The surface this antibody Fv covers, on a bacterial helix-turn-helix transcriptional regulator, is a patch of helices, loops and short strands where acidic and hydrophobic side chains lie together. Every structure and binding change here comes from a computer model, not from measurement.

The target: MIVANTKLLKTERVKRGLSKTDLAKKLGVNHSVIVRVEQAKGTSPRTAKAICDFFNLPFEELFTIVEQPSGR

The starting antibody: VH: QVQLQQPGTELVNPGASLKMSCKTSGYTFTKYFVHWVKQTPGQGLEWIGAILPGFDIISYSQKFKGKATLTTDTSSSTAYMQLSSLTSEDSAVYYCARARRDAMDYWGQGTSVTVSS VL: QIVLTQSPSSLAVSVGEKVTLSCKSSQSLVSPSNGQNGLAWYQQKSGRSPKLLLHWASTRASGVPDRFTGSGSGTDFTLTISSVKAEDLAVYYCQQYGTSQRTFGGGTKLEIK

Computed backbone of the complex, before any changes:
């Protein structure tokens, strides 16, 4: 599961003067996608890559892979 | 006992494509990016791109977009790089290496590619 | 794209001498999440693959002798070998991982007299 480093993501968005809606427009995604990402919900590889490309930061800076054990 | 194993040499014709392998062992393949690096005497080390196995997270250097294609097979813990439309400028040593959040800590031995004229 | 400039391009020293190698970045390498510098040093001996010496500018990789030290921050970085040994004959590369586009310096060739 791909989870954002939410403190950093919020900081980078706010530094650029962007609302969540503004960022969603820049990325071509629904506003709810950004809301869920900033709530540490799992996200898709496509969304994670788009965010990393927009902020020009490595994947490992903005996101963490969280393992999901089977049957837990 | 982390290992990344690469074929030693490839001799290929101009205009052809080449798909080279990087067989990994000794660690959880899907937890680390596999990076690819080109080495030539005149240009030293050049980063080609990286792929996170099991996730479609792929990054390319701008120079190598359209030249290199990165894929993985998670069932065999193997990363692949395909080079298209080979020319003499593609003759080099190509390394694979793993990285998680920082530097490339384990490297393959490299594949020496010669594109004959 | 971040450009890394290494100097000198080559040098020759005697065993036991102190060596200082420079790597300068066109932009700051400070990580916004942890404040560390996304800069690594590699050693490459002839015919061999690169070997990681240092990461986060100053942290030695496992098994690397303590005669290898890294320093610097922001844009200016240094690799120091406190007392060179014959086995240190190699090319030394710096590499940045502060952006999505990783880049290498041009390398410094260290020769032993």

Heavy- and light-chain residues carry the prefixes H: and L:, and target residues carry none. Numbering runs sequentially along each chain. Each candidate is built on, and compared with, the incumbent, the best design so far.

Does glycine in place of L:Ser31, which hydrogen-bonds to Glu61 from CDR-L1, damage binding? It does; predicted binding suffers. Glycine only grazes Glu61, and the missing hydroxyl is the likely cause.

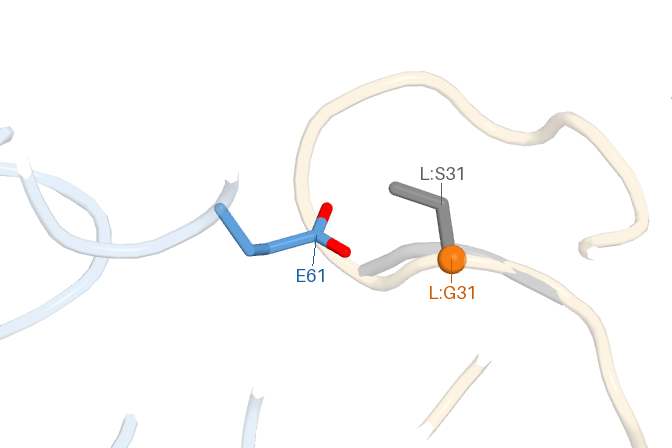
Glycine in place of L:Ser31 near Glu61, with the old side chain gray, the new one orange and the target blue. The close-ups each come from a single predicted structure, whose polar contacts are dashed; a bond that most other predictions lack is treated as absent in the text.

What is the effect on affinity of aspartate in place of L:Ser31 and arginine in place of L:Ser100, the hydrogen-bond partners of Glu61 and Asn56 respectively? Predicted affinity falls sharply. The model cannot place the antibody reliably. Aspartate may repel Glu61, but either replacement could be responsible.

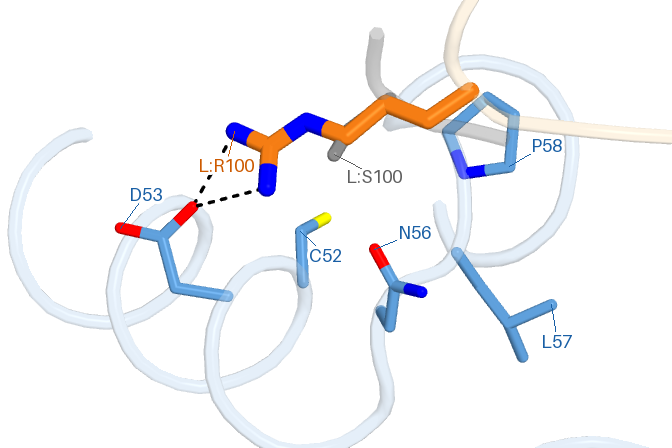
Arginine in place of L:Ser100, with Asp53, Asn56 and Leu57.

How does leucine in place of H:Asp102, a CDR-H3 residue with no lasting target contact, alter recognition? Predicted recognition improves, and this candidate becomes the incumbent. Leucine packs against Pro58 and Glu60, although H:Arg101 loses its packing with Glu60 and L:Pro32 with Glu61. The gain probably comes from adding nonpolar contact while removing a negative charge near an acidic patch.

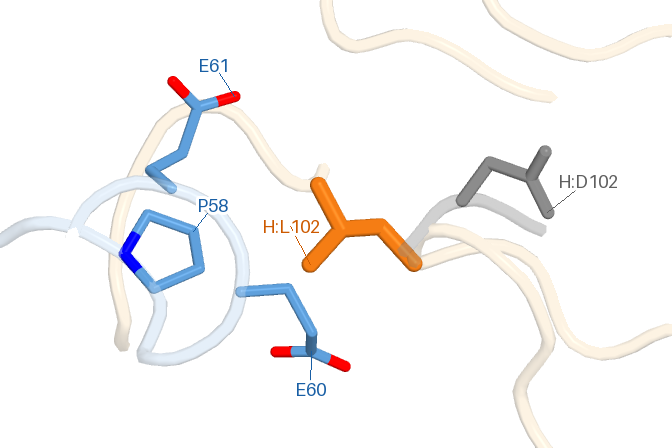
Leucine in place of H:Asp102, with Pro58, Glu60 and Glu61.

In CDR-H2, H:Leu52 rests against Ile65, and H:Ile57 against Pro45 and Phe59. Do tyrosine in place of H:Leu52 and arginine in place of H:Ile57 raise binding? They don't; they greatly lower it in the model, leaving no dependable binding pose. Larger, more polar side chains may fit this hydrophobic area poorly, though their separate effects are unknown.

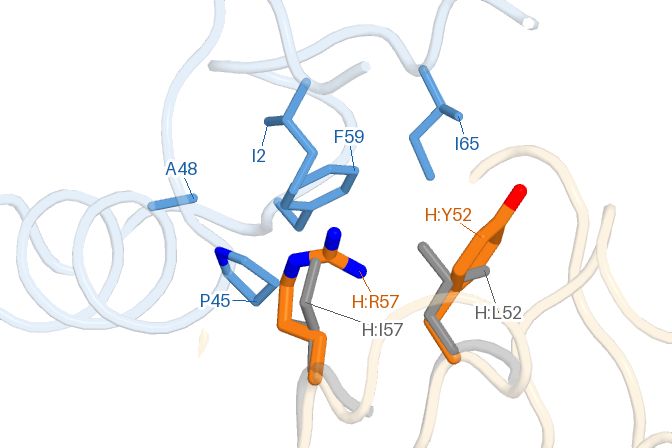
Tyrosine in place of H:Leu52 and arginine in place of H:Ile57, with Pro45, Phe59 and Ile65.

Does glutamate in place of L:Ser33, another hydrogen-bond partner of Glu61, make the antibody less effective? Yes, it is predicted to bind less well. The glutamate lies against Glu61, and repulsion between the two probably outweighs a new hydrogen bond from H:Arg101 to the Glu60 backbone.

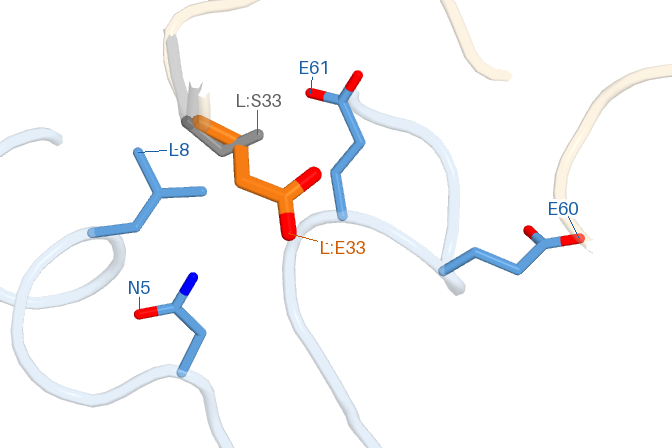
Glutamate in place of L:Ser33, with Leu8 and Glu61.

Is binding harmed by valine in place of H:Phe33, which covers Phe59 and Glu60, together with glutamine in place of L:Ser31, bonded to Glu61? It is; predicted binding suffers badly. Valine reaches only Glu60, and glutamine touches Glu61 without the hydrogen bond. Both losses may matter, even though H:Leu52 now meets Phe59.

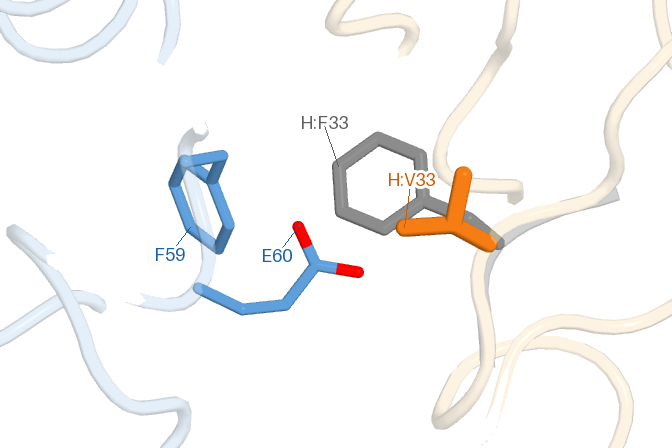
Valine in place of H:Phe33, with Phe59 and Glu60.

H:Phe33 lies against Phe59 and Glu60, while L:Gly98 only skims Asn56, Leu57 and Pro58. Do tyrosine in place of H:Phe33 and serine in place of L:Gly98 enhance affinity, reduce it or leave it alone? They reduce predicted affinity. Both positions keep the same partners, so the contacts offer no explanation.

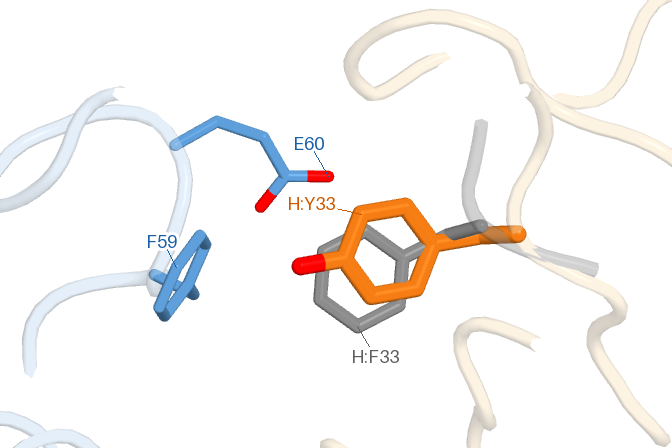
Tyrosine in place of H:Phe33, with Phe59 and Glu60.

What happens to recognition with tryptophan in place of H:Ile57, the neighbour of Pro45 and Phe59? It worsens in the model. Tryptophan keeps both contacts and adds Ala48, Lys49 and Cys52, so touching more residues is no guarantee of improvement. Its bulk may hinder a close fit.

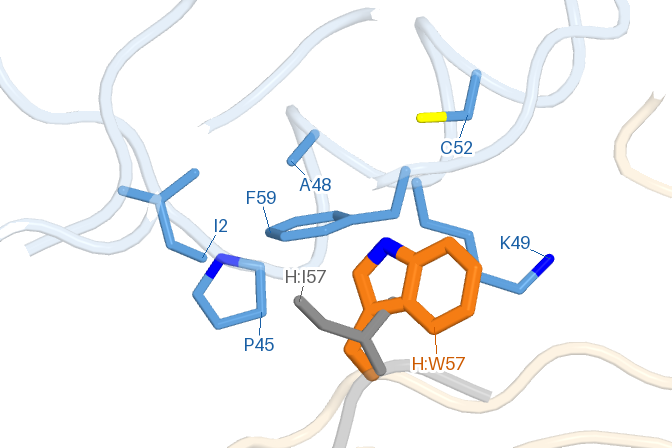
Tryptophan in place of H:Ile57, with Pro45, Ala48, Lys49, Cys52 and Phe59.

Does binding rise with histidine in place of L:Ser33, hydrogen-bonded to Glu61, and asparagine in place of L:Trp56, which brushes that glutamate? No; it is predicted to fall. Histidine instead bonds to Asn5 and packs against Leu8, asparagine makes no stable contact, and L:Arg102 loses its salt bridge to Glu60. A weaker hold on the two glutamates is a plausible cause.

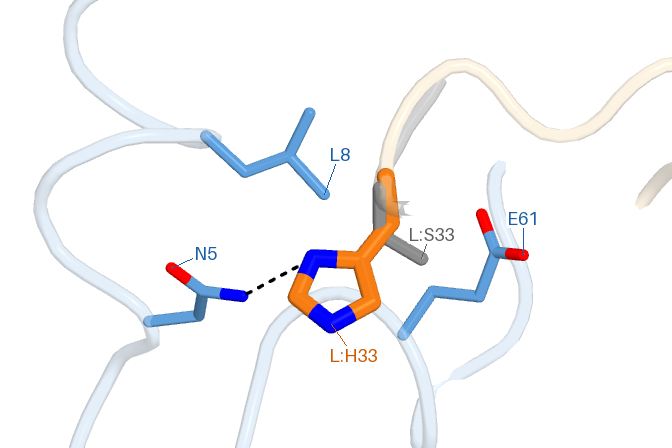
Histidine in place of L:Ser33, with Asn5, Leu8 and Glu61.

H:Phe33 contacts Phe59 and Glu60, and H:Leu102 contacts Pro58 and Glu60. Is the antibody less effective with valine in place of H:Phe33 and isoleucine in place of H:Leu102? Yes, computed binding is weaker. Valine again misses Phe59, while isoleucine trades Pro58 for Glu61. Either lost hydrophobic contact could account for the drop.

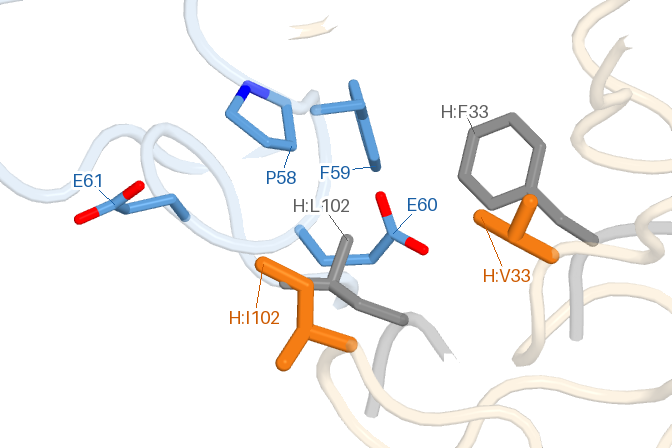
Valine in place of H:Phe33 and isoleucine in place of H:Leu102, with Pro58, Phe59, Glu60 and Glu61.

Do tyrosine in place of L:Ser31, bonded to Glu61, and serine in place of L:Thr99, packed against Asn56, damage binding? They do; predicted binding suffers greatly, and no trustworthy pose emerges. The ring may be too large for the serine's site, although the second replacement may contribute.

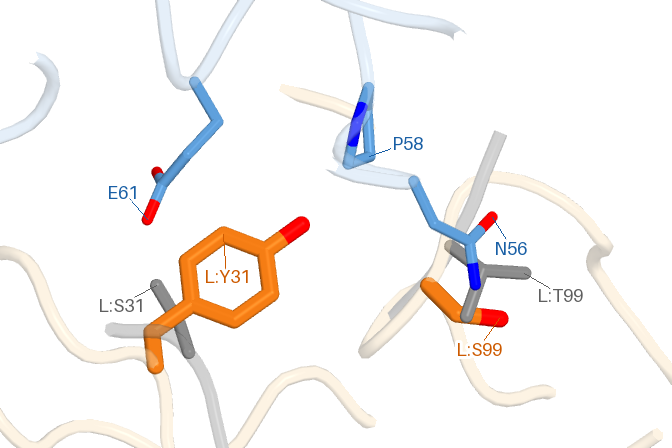
Tyrosine in place of L:Ser31 and serine in place of L:Thr99, with Asn56, Pro58 and Glu61.

H:Ile58 makes a backbone hydrogen bond with Lys49, and L:Ser33 hydrogen-bonds to Glu61. How does affinity respond to aspartate in place of H:Ile58 and arginine in place of L:Ser33? Predicted affinity rises sharply, making this the incumbent. Aspartate forms a salt bridge with Lys49, while arginine forms one with Glu61 and packs against Leu8. Pairing opposite charges is the likely benefit, consistent with glutamate's poor showing at L:33, but neither replacement is tested alone.

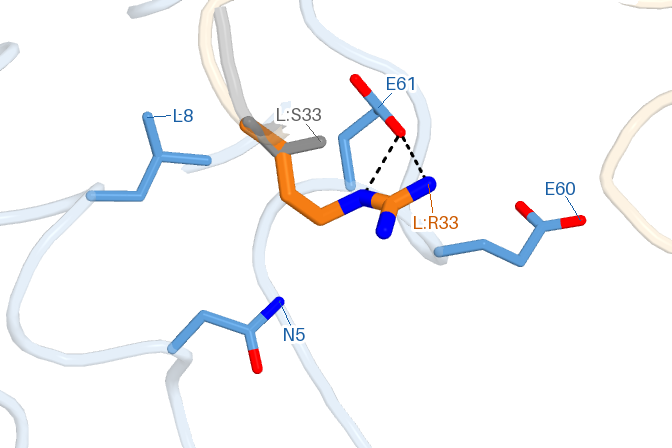
Arginine in place of L:Ser33, with Leu8 and Glu61.

How is recognition altered by asparagine in place of H:Arg100, which has no regular target contact, and valine in place of L:Gly98, at the fringe of Asn56, Leu57 and Pro58? It is essentially unchanged in the model, and the incumbent stays. Neither position gains a partner. L:Gln101 picks up a backbone hydrogen bond to Asn56 as L:Ser100 loses its own bond there, perhaps an even exchange.

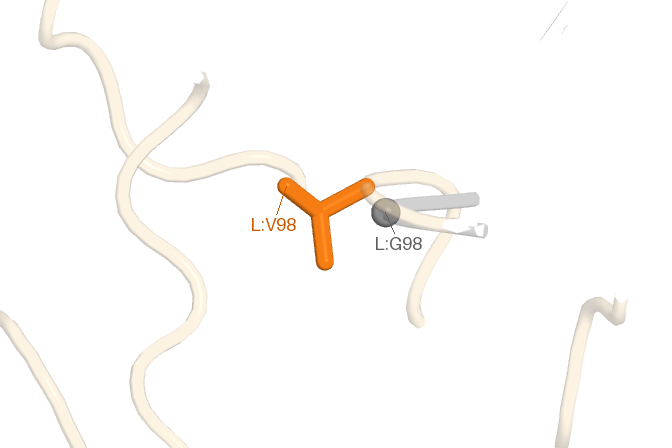
Valine in place of L:Gly98, with no target residue near enough to draw.

Does valine in place of L:Gly98, that marginal neighbour of Asn56, Leu57 and Pro58, raise binding by itself? It doesn't; predicted binding is about flat, and it is not kept. Valine remains peripheral, and the same hydrogen-bond exchange appears at Asn56.

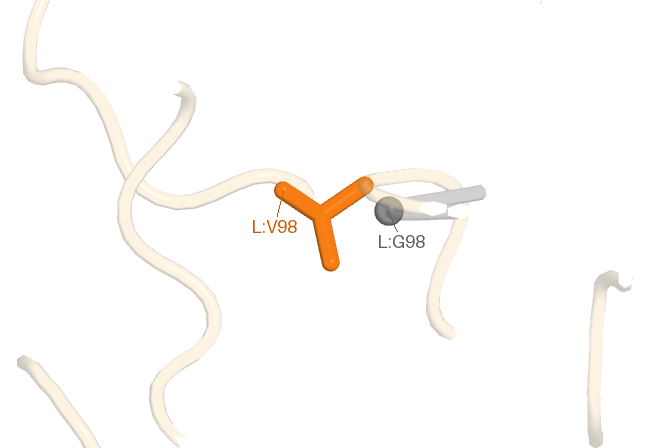
Valine in place of L:Gly98, shown without target residues because none is close enough.

Does serine in place of L:Asn34, a CDR-L1 residue without a persistent target contact, make the antibody less effective? No; it is predicted to bind about equally well, and the incumbent stands. Serine does not engage the target either, which probably explains the indifference.

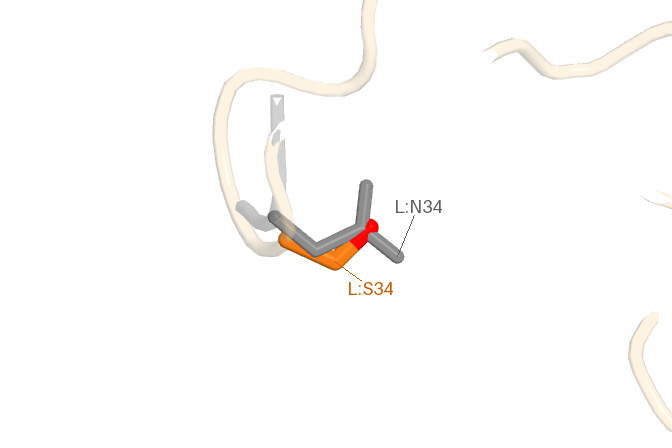
Serine in place of L:Asn34, with no target residue within drawing range.

Is binding damaged by leucine in place of H:Phe55, which sits against Ile65, plus valine in place of L:Gly98, on the edge of Asn56, Leu57 and Pro58? It isn't; predicted binding improves, and both replacements are kept. Leucine packs against Ile2, Pro45 and Ile65, although H:Leu52, H:Asp56 and H:Ile57 each give up a contact with that cluster. Since valine alone changes little, leucine probably supplies the gain, perhaps by fitting more snugly than the flat ring.

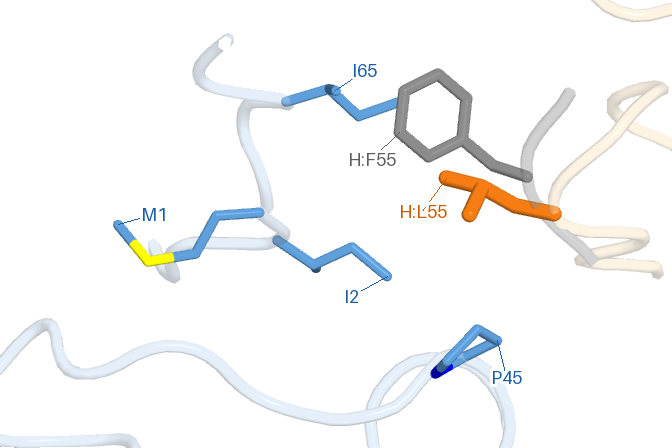
Leucine in place of H:Phe55, with Ile2, Pro45 and Ile65.

This candidate is the best overall, with a confidently modelled interface and far better predicted binding than the start. It carries the replacements H:Leu55, H:Asp58, H:Leu102, L:Arg33 and L:Val98.

Its sequence: VH: QVQLQQPGTELVNPGASLKMSCKTSGYTFTKYFVHWVKQTPGQGLEWIGAILPGLDIDSYSQKFKGKATLTTDTSSSTAYMQLSSLTSEDSAVYYCARARRLAMDYWGQGTSVTVSS VL: QIVLTQSPSSLAVSVGEKVTLSCKSSQSLVSPRNGQNGLAWYQQKSGRSPKLLLHWASTRASGVPDRFTGSGSGTDFTLTISSVKAEDLAVYYCQQYVTSQRTFGGGTKLEIK

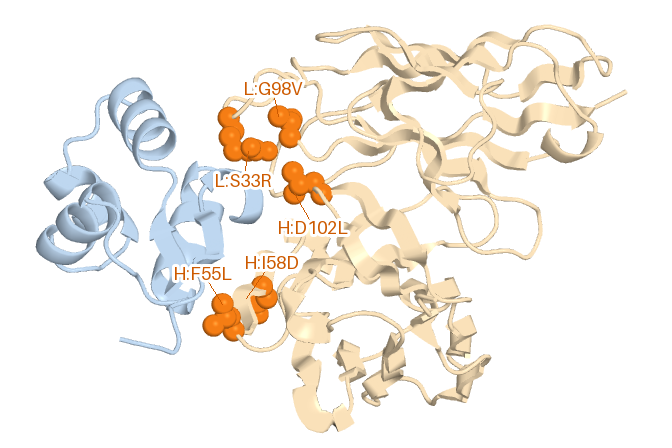
The final complex, with the target pale blue, the antibody pale orange and the replaced side chains as orange spheres.

What does this target want from a binder? The predictions favor medium-sized aliphatic side chains on its hydrophobic surface: leucine at H:55 for Ile2, Pro45 and Ile65, isoleucine at H:57 for Pro45 and Phe59, and leucine at H:102 for Pro58. They also support keeping phenylalanine at H:33 against Phe59, though it is only ever replaced in pairs.

Around that packing they favor complementary charges, with aspartate at H:58 facing Lys49, arginine at L:33 facing Glu61 and arginine at L:102 facing Glu60. A small hydrogen-bond donor, serine, suits L:31 beside Glu61, while L:Ser100 and L:Gln101 hold Asn56 through backbone hydrogen bonds. The model argues against acidic residues near Glu60 and Glu61, extra bulk at H:57 and loss of the L:31 hydroxyl, and it finds little to gain from the replacements tried at L:34 and L:98.